Designing an antibody Fv against a bacterial ASCH domain-containing protein

A surface that mixes exposed hydrophobic side chains with charges of both signs poses a chemical problem: a binder must cover the former without stripping water from the latter and leaving them unpaired. The site considered here, on a bacterial ASCH domain-containing protein, is such a surface. It is largely helical, with tyrosine, valine and isoleucine lying among glutamates, lysines and arginines. All structures and binding outcomes described below are computed predictions, not measurements.

Target sequence: MPVFNFLKQFADKVERGEKRQTIRAKRRDGRNSRVGDKLYLYTGMRTKSCRKLGAVICTSVQQITIDRHGINIDGVWLLRQEEVQLAIADGFEGIYEMKCFFNKEHGLPFEGLLYKW

Starting Fv: VH: EVQLLESGGGLVQPGGSLRLSCAASGFTSDNSLLSWVRQAPGKGLEWVSSILVALDLIYYADSVKGRFTISRDNSKNTLYLQMNSLRAEDTAVYYCARFNLLPDSPSGPRYVWGQGTTVTVSS VL: QAVLTQPASLSASPGASASLTCTLRSGINVAGYIIYWYQQKPGSPPQYLLRYHSESDKQQGSGVPSRFSGSKDASANAGILLISGLQSEDEADYYCMILYGDDQVFGGGTKLTVL

The two are predicted to dock like this:
């Protein structure tokens, strides 16, 4: 049921279990995945290169806001070191790439959900 | 090929000012982290300042806060460092560096350094 | 206490291997950081060599020989640059760097001598 598609730059890390989280916008229908749900992980969806990266059990769902100056998880602003750790765990070089990526893809501030497995 | 060329270095007395420039050939990109890194004679590398182009976010090392100002002119593909209240410990070769945060090619240069420009602060 | 510590110098023979360490300060776990490595020869700007996070998350710089590789030693809390098959042109200063908060933090550098 919950299917997450990953860009090529993240796909190998997800498949190898190095990237065990994803940050997504909330669904319009409110049917977001929850702790305990099985998550189906893919790359190249709606293309001929579509492939399954894995299936995992969701262990955490947190609210996240990414803005120009900080990252908030469940109402708590991260320390700068924690922001770097989050960005690297999500498959980025650091906070600079992460902020640029989310700004380009969604605009900042971005509000969504942080899923872990 | 992206190239970076620094200029504006020279000899200046303590308390003086200089403005460094870094011209980039063949690029403009919102996906860049532009930085100044310096190296005192016989010493290691020390980060000075960065600007995250897409968000216009500016960062400074504690050693230069309040004295140095980083800026850019996108129309000229040029990064600047305005250095005021210069001290002897600011004597260094100043390098301009660009990190391409979202490179177009996996094999392309992700990190590019200029040749450096020398600043000497001495009476 | 410095965020990154590198030995000031290291000597090794041509054809041997050199293992250059970049130790993180107590309280900063190497497992959570990408370690960047730069080479600098006298009179030249630094050049990017490689970055290492894990075996599935690493990058060799363009044109950098495969005899340069990165790793981590968790028990020493350190990033490692391994240079195998040492050649005379490998004689240089080597810097590690991490992104630490808003800062780019460099180690003090290691002068590698090939004798």

The prefixes H: and L: mark the binder's heavy and light chains, target residues carry no prefix, and numbering is sequential along each chain. In the starting model, H:L33, H:L52, H:Y59, H:L101 and L:L99 gather around Y96. The loop residue E93 forms salt bridges with H:R110 and L:R51 and a hydrogen bond with L:Y36, while CDR-L2 reaches K13, R16 and E18. Each design is made from the best design so far.

With L:Y33→E + L:S56→R, predicted binding holds steady. In CDR-L1, the tyrosine's packing against V84 and Q85 gives way to hydrogen bonds from glutamate to Q81 and Q85. In CDR-L2, arginine loses the serine's hydrogen bond to E18 and lies against E18 and the like-charged R16. Gains and costs may cancel, and the starting design is retained.

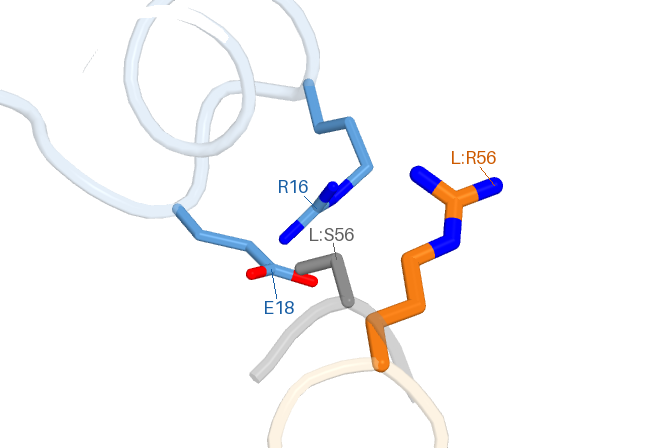
L:S56→R beside R16 and E18, with the old side chain gray, the new one orange and target residues blue. Each close-up shows one of several predicted models, with close polar atoms joined by dashes; the discussion ignores those that don't recur across predictions.

H:L52→Y + L:G32→V is a predicted loss for binding. Beforehand, H:L52 in CDR-H2 touches Y96 and C100, and the backbone of L:G32 in CDR-L1 hydrogen-bonds to Q85. The variant cannot be placed reliably on the target, so crowding by either larger side chain is only a conjecture. Neither edit is kept.

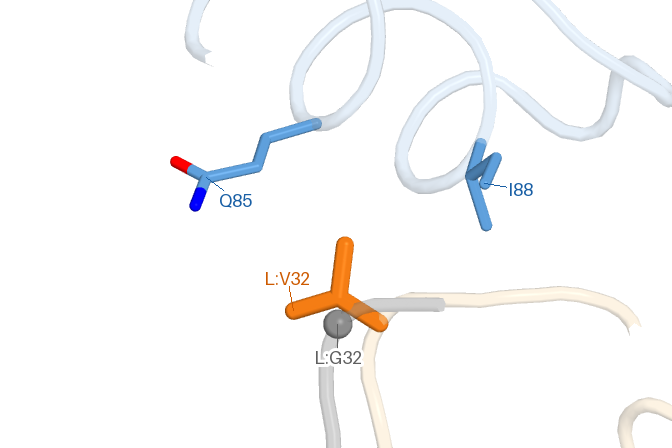
L:G32→V, shown with Q85 and I88.

Judged against the best design so far, H:L57→D + L:Y36→E confers diminished binding in the model and is set aside. H:L57 in CDR-H2 originally rests against R68, and L:Y36 in CDR-L1 hydrogen-bonds to E93. The new contacts are uncertain. Aspartate could in principle pair with R68, but glutamate replaces a hydrogen-bond donor with a negative charge near E93, a plausible source of repulsion.

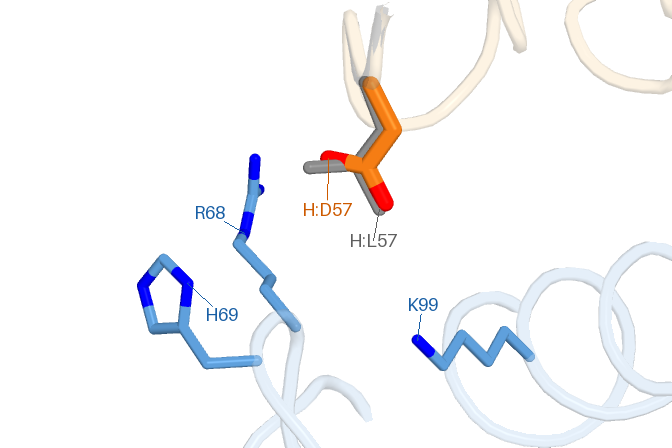
H:L57→D, shown with R68, H69 and K99.

It seems that H:D56→E + L:L99→R, when placed in the best design so far, is inconsequential for predicted binding. H:D56 in CDR-H2 only grazes R68, and its replacement has no lasting contact. In CDR-L3, arginine trades the leucine's packing on Y96 for a salt bridge to E93. The binder shifts, bringing H:L57 onto Y96 but costing L:R51 its own bridge to E93. The new charge thus appears to replace an existing partner, and the edits are not adopted.

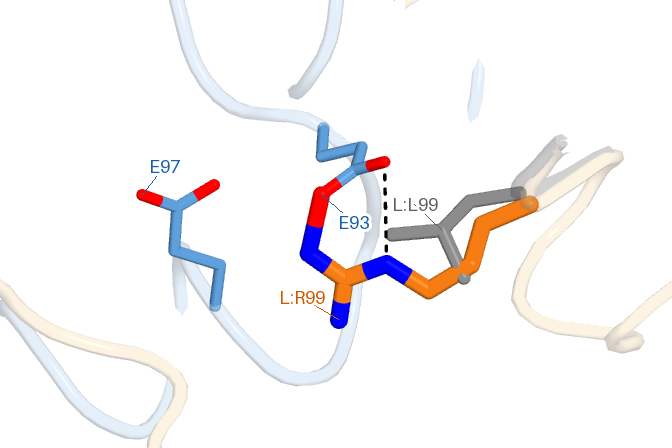
L:L99→R with E93 and E97, the old binder laid onto the new pose.

The computed outcome of H:L33→N + L:G32→Q is a large loss of binding. No dependable complex emerges, and both edits are dropped. Asparagine puts a polar amide where H:L33 in CDR-H1 meets the ring of Y96, which may weaken that hydrophobic cluster. Glutamine could also disturb the backbone hydrogen bond from L:G32 to Q85, and the effects cannot be separated.

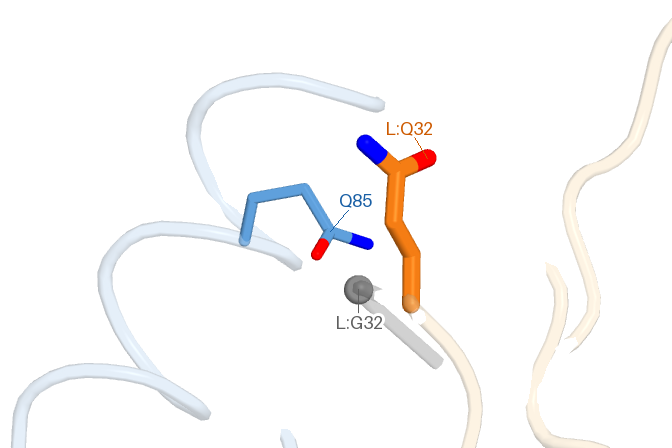
L:G32→Q, shown with Q85.

With H:L55→G + H:Y59→H, modelled binding weakens sharply, so the starting design stands. Both positions lie in CDR-H2, where H:L55 contacts K99, N103 and L108, its backbone bonds to R68, and H:Y59 leans on Y96. Glycine removes a side chain and loosens the loop, while histidine offers a smaller, more polar ring. Lost packing is a likely cause, although the variant's placement is unresolved.

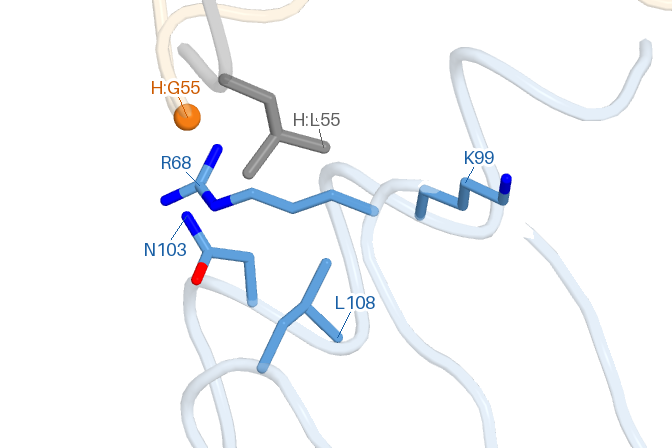
H:L55→G, shown with R68, K99, N103 and L108.

H:Y111→G + L:Y100→F is predicted to be binding-neutral and is not carried forward. The CDR-H3 position has no stable target contact as either tyrosine or glycine. In CDR-L3, phenylalanine keeps the ring against Q81 but gives up the hydrogen bond, suggesting that the hydroxyl contributes little here.

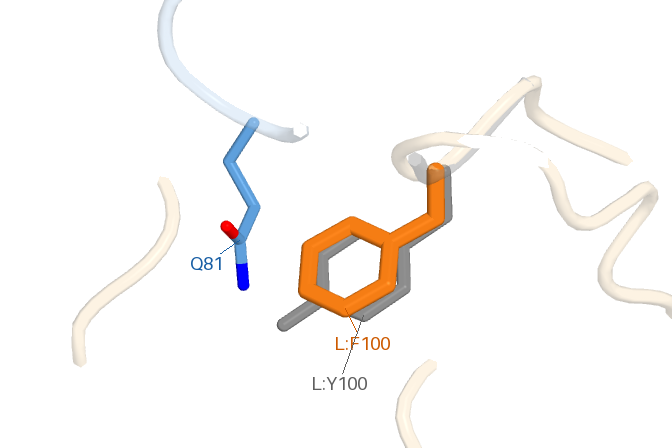
L:Y100→F, shown with Q81.

Judged against the best design so far, H:S32→Y + L:S54→T confers improved predicted binding, and both edits are carried forward. The CDR-H1 residue makes no persistent contact before or after, and threonine in CDR-L2 preserves the serine's hydrogen bond to E18. The contacts do not explain this gain.

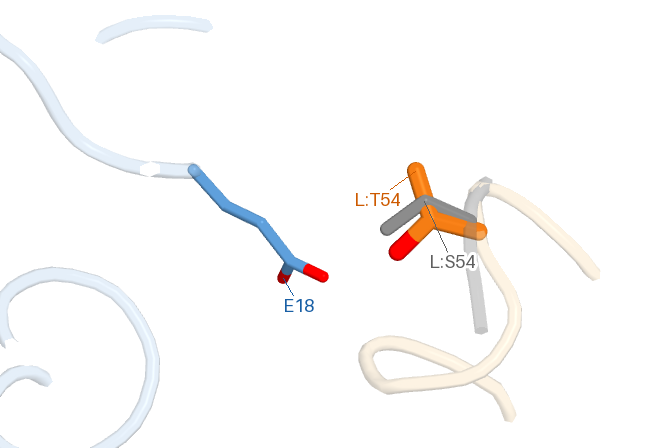
L:S54→T, shown with E18.

It seems that H:I58→T + L:D102→I is favorable to modelled binding, and it becomes the best design so far. The CDR-H2 position has no steady hold on the target in either form. In CDR-L3, isoleucine gives up the salt bridge to R80 but still lies against that residue, reaches I95 and keeps the backbone hydrogen bond to Y96. Elsewhere, H:L101 gains contact with E97 and H:L52 leaves C100. The added nonpolar contact may outweigh an exposed ion pair, though neither edit is tested alone.

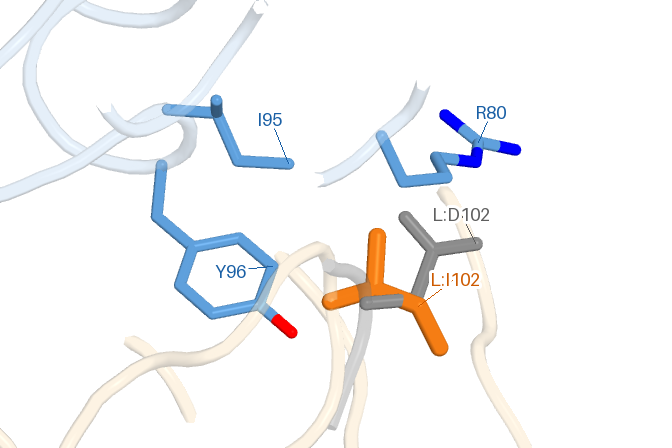
L:D102→I, shown with R80, I95 and Y96.

The predicted outcome of H:L57→W + H:F99→V + L:G32→H is a gain in binding, and all three edits are kept. Where leucine touches only R68, the broad indole spreads across D67, R68, K99 and L108. Histidine packs against Q85 in place of the glycine's backbone hydrogen bond, and valine in CDR-H3 loses a marginal contact with E93. H:Y59 gains a hydrogen bond to K99, whereas those from H:L55 to R68 and L:T54 to E18 disappear, as does the contact of H:L52 with Y96. Wider packing plausibly underlies the gain, but credit belongs to the set.

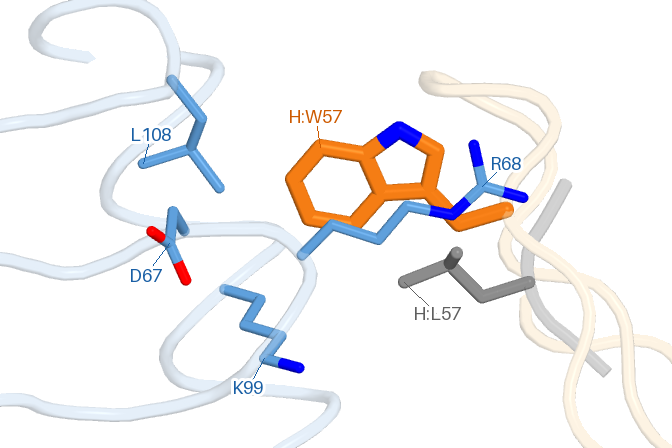
H:L57→W, shown with D67, R68, K99 and L108.

With H:N31→L + H:R110→N, computed binding weakens greatly, and the edits are discarded. In the parent, H:N31 in CDR-H1 touches C100, while H:R110 in CDR-H3 no longer holds a steady target contact. The variant has no trustworthy pose. Leucine may suit the polar surroundings near K104 poorly, or removing arginine may reduce attraction to the acidic patch around E93.

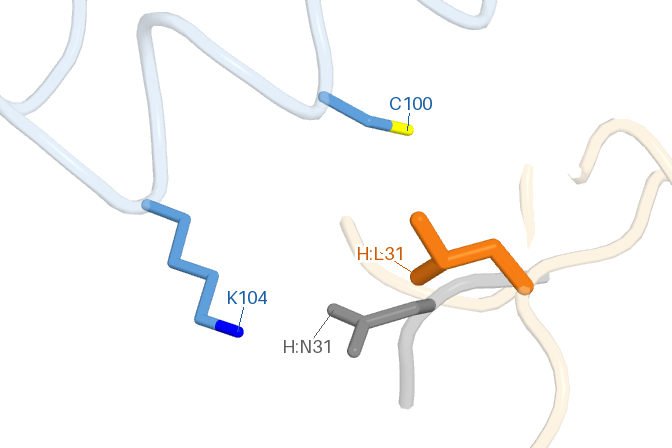
H:N31→L, shown with C100 and K104.

H:Y59→R + H:L101→F + L:Y33→E is a large loss for predicted binding and is not retained. Beforehand, H:Y59 contacts Y96 and bonds to K99, H:L101 in CDR-H3 fits against Y96, E97 and C100, and L:Y33 touches V84. The new arrangement is uncertain, but arginine could repel K99 and phenylalanine could crowd the helix. Because L:Y33→E appears earlier in a neutral pair, suspicion falls more on the heavy-chain edits.

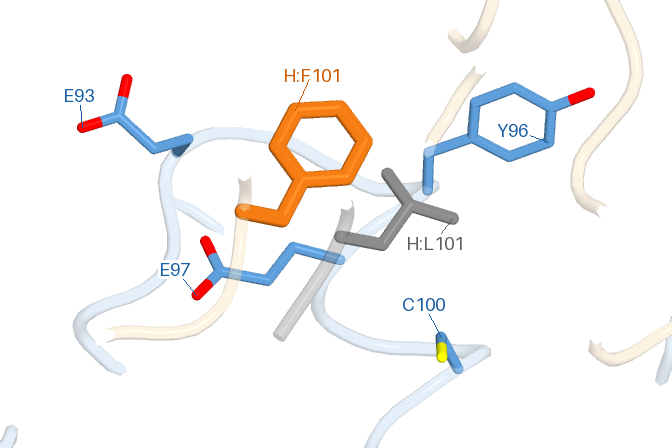
H:L101→F, shown with E93, Y96, E97 and C100.

Judged against the best design so far, H:L33→Y + H:P103→G + H:Y111→H confers much diminished binding in the model and is rejected. In the parent, H:L33 meets Y96, H:P103 in CDR-H3 touches Q9, and H:Y111 has no regular partner. The variant does not settle convincingly on the target. Tyrosine may be too bulky beside Y96, and exchanging proline for glycine may make the loop too flexible.

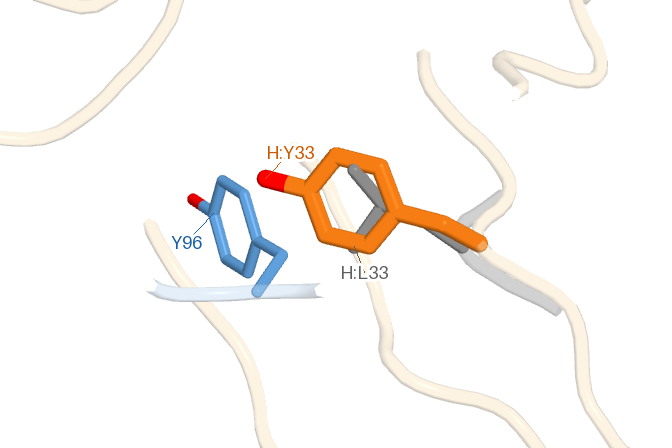
H:L33→Y with Y96, the variant laid onto the earlier design's pose.

It seems that H:R110→S + L:S56→D is strongly unfavorable to predicted binding, and neither edit survives. L:S56 hydrogen-bonds to E18 and, through its backbone, to R16, whereas aspartate holds neither, perhaps because E18 repels it. The binder shifts, separating H:N31 from C100, H:L33 from Y96 and H:W57 from D67. Neither H:R110 nor its replacement has a stable contact, yet both designs lacking this arginine fare badly, so its removal may contribute.

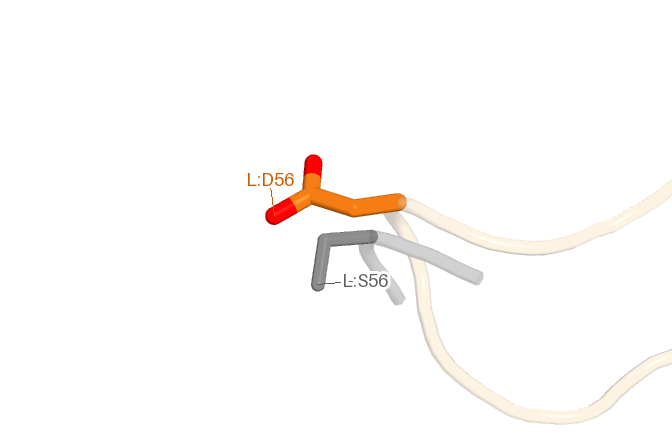
L:S56→D, the old binder laid onto the new pose, with no target residue near enough to draw.

The modelled outcome of H:N31→D + L:Y100→N is a gain in binding, and the pair is carried forward. Aspartate, similar in shape to asparagine, keeps the contact with C100 and adds a salt bridge to K104. In CDR-L3, asparagine exchanges the tyrosine's packing against R80 and Q81 for a hydrogen bond to the Q81 backbone. H:L52 also comes to rest on K99, and L:D103 on R80. Better polar matching at either edited position could account for the improvement.

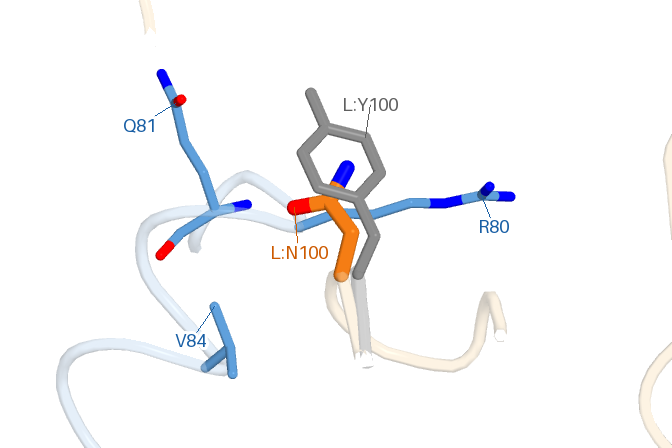
L:Y100→N, shown with R80, Q81 and V84.

With H:W57→L + L:D103→E, predicted binding weakens markedly, and the edits are dropped. Leucine retains R68 but loses the tryptophan's reach to D67 and L108. In CDR-L3, glutamate carries the same charge as aspartate yet fails to keep the salt bridge to R80. H:Y59 also loses its bond to K99, and restored hydrogen bonds from H:L55 to R68 and L:T54 to E18 apparently do not compensate. The result fits a role for the indole, the shorter acid or both.

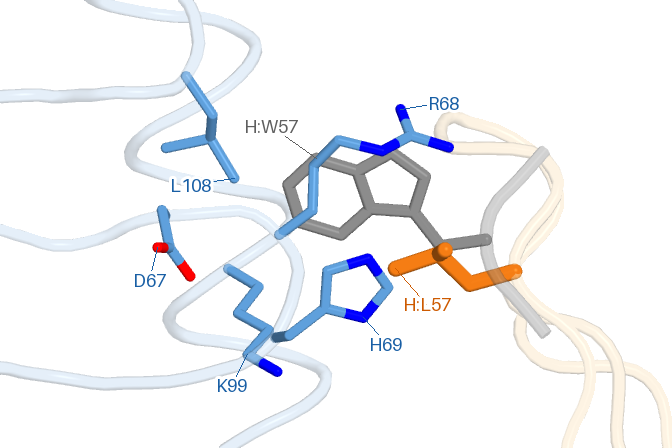
H:W57→L, shown with D67, R68, H69, K99 and L108.

The best design overall is therefore the one completed by H:N31→D + L:Y100→N, which also carries H:S32→Y + H:L57→W + H:I58→T + H:F99→V + L:G32→H + L:S54→T + L:D102→I. It is predicted to bind far better than the starting Fv, and its interface is modelled with confidence.

Final Fv: VH: EVQLLESGGGLVQPGGSLRLSCAASGFTSDDYLLSWVRQAPGKGLEWVSSILVALDWTYYADSVKGRFTISRDNSKNTLYLQMNSLRAEDTAVYYCARVNLLPDSPSGPRYVWGQGTTVTVSS VL: QAVLTQPASLSASPGASASLTCTLRSGINVAHYIIYWYQQKPGSPPQYLLRYHTESDKQQGSGVPSRFSGSKDASANAGILLISGLQSEDEADYYCMILNGIDQVFGGGTKLTVL

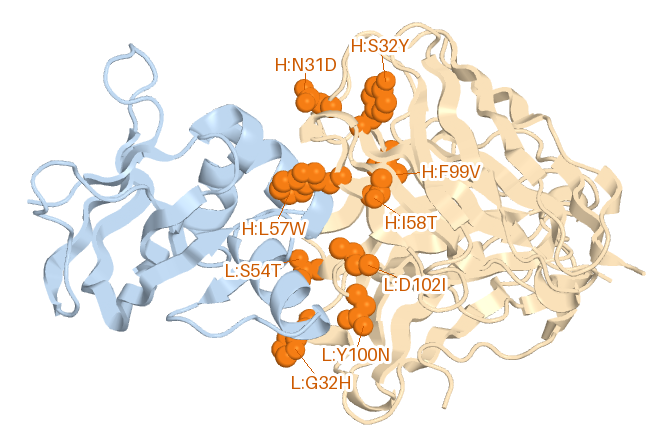
The whole final complex, with the target pale blue, the binder pale orange and side chains that differ from the start as orange spheres.

The predictions favor a binder that surrounds Y96 with nonpolar and aromatic side chains, here H:L33, H:Y59, H:L101 and L:I102. They favor extending this packing with a large aromatic residue, H:W57, over D67, R68 and L108, with H:L55 nearby on N103, while L:Y33, L:I34 and L:H53 cover V84 and I88. The preferred polar groups complement the local charge: L:R51, H:R110, L:Y36 and H:Y111 offer cations and donors to E93, and the short acids H:D31, L:D57 and L:D103 meet K104, K13 and R80, respectively. Small neutral polar residues, L:S56 and L:N100, suit E18 and the Q81 backbone.

Because the edits always come in groups, the cautions are inferences. The predictions argue against making the leucines around Y96 polar or bulkier, trimming the CDR-H2 side chains that cover the target, placing acids beside E93 or E18, and removing H:R110 even when it appears idle.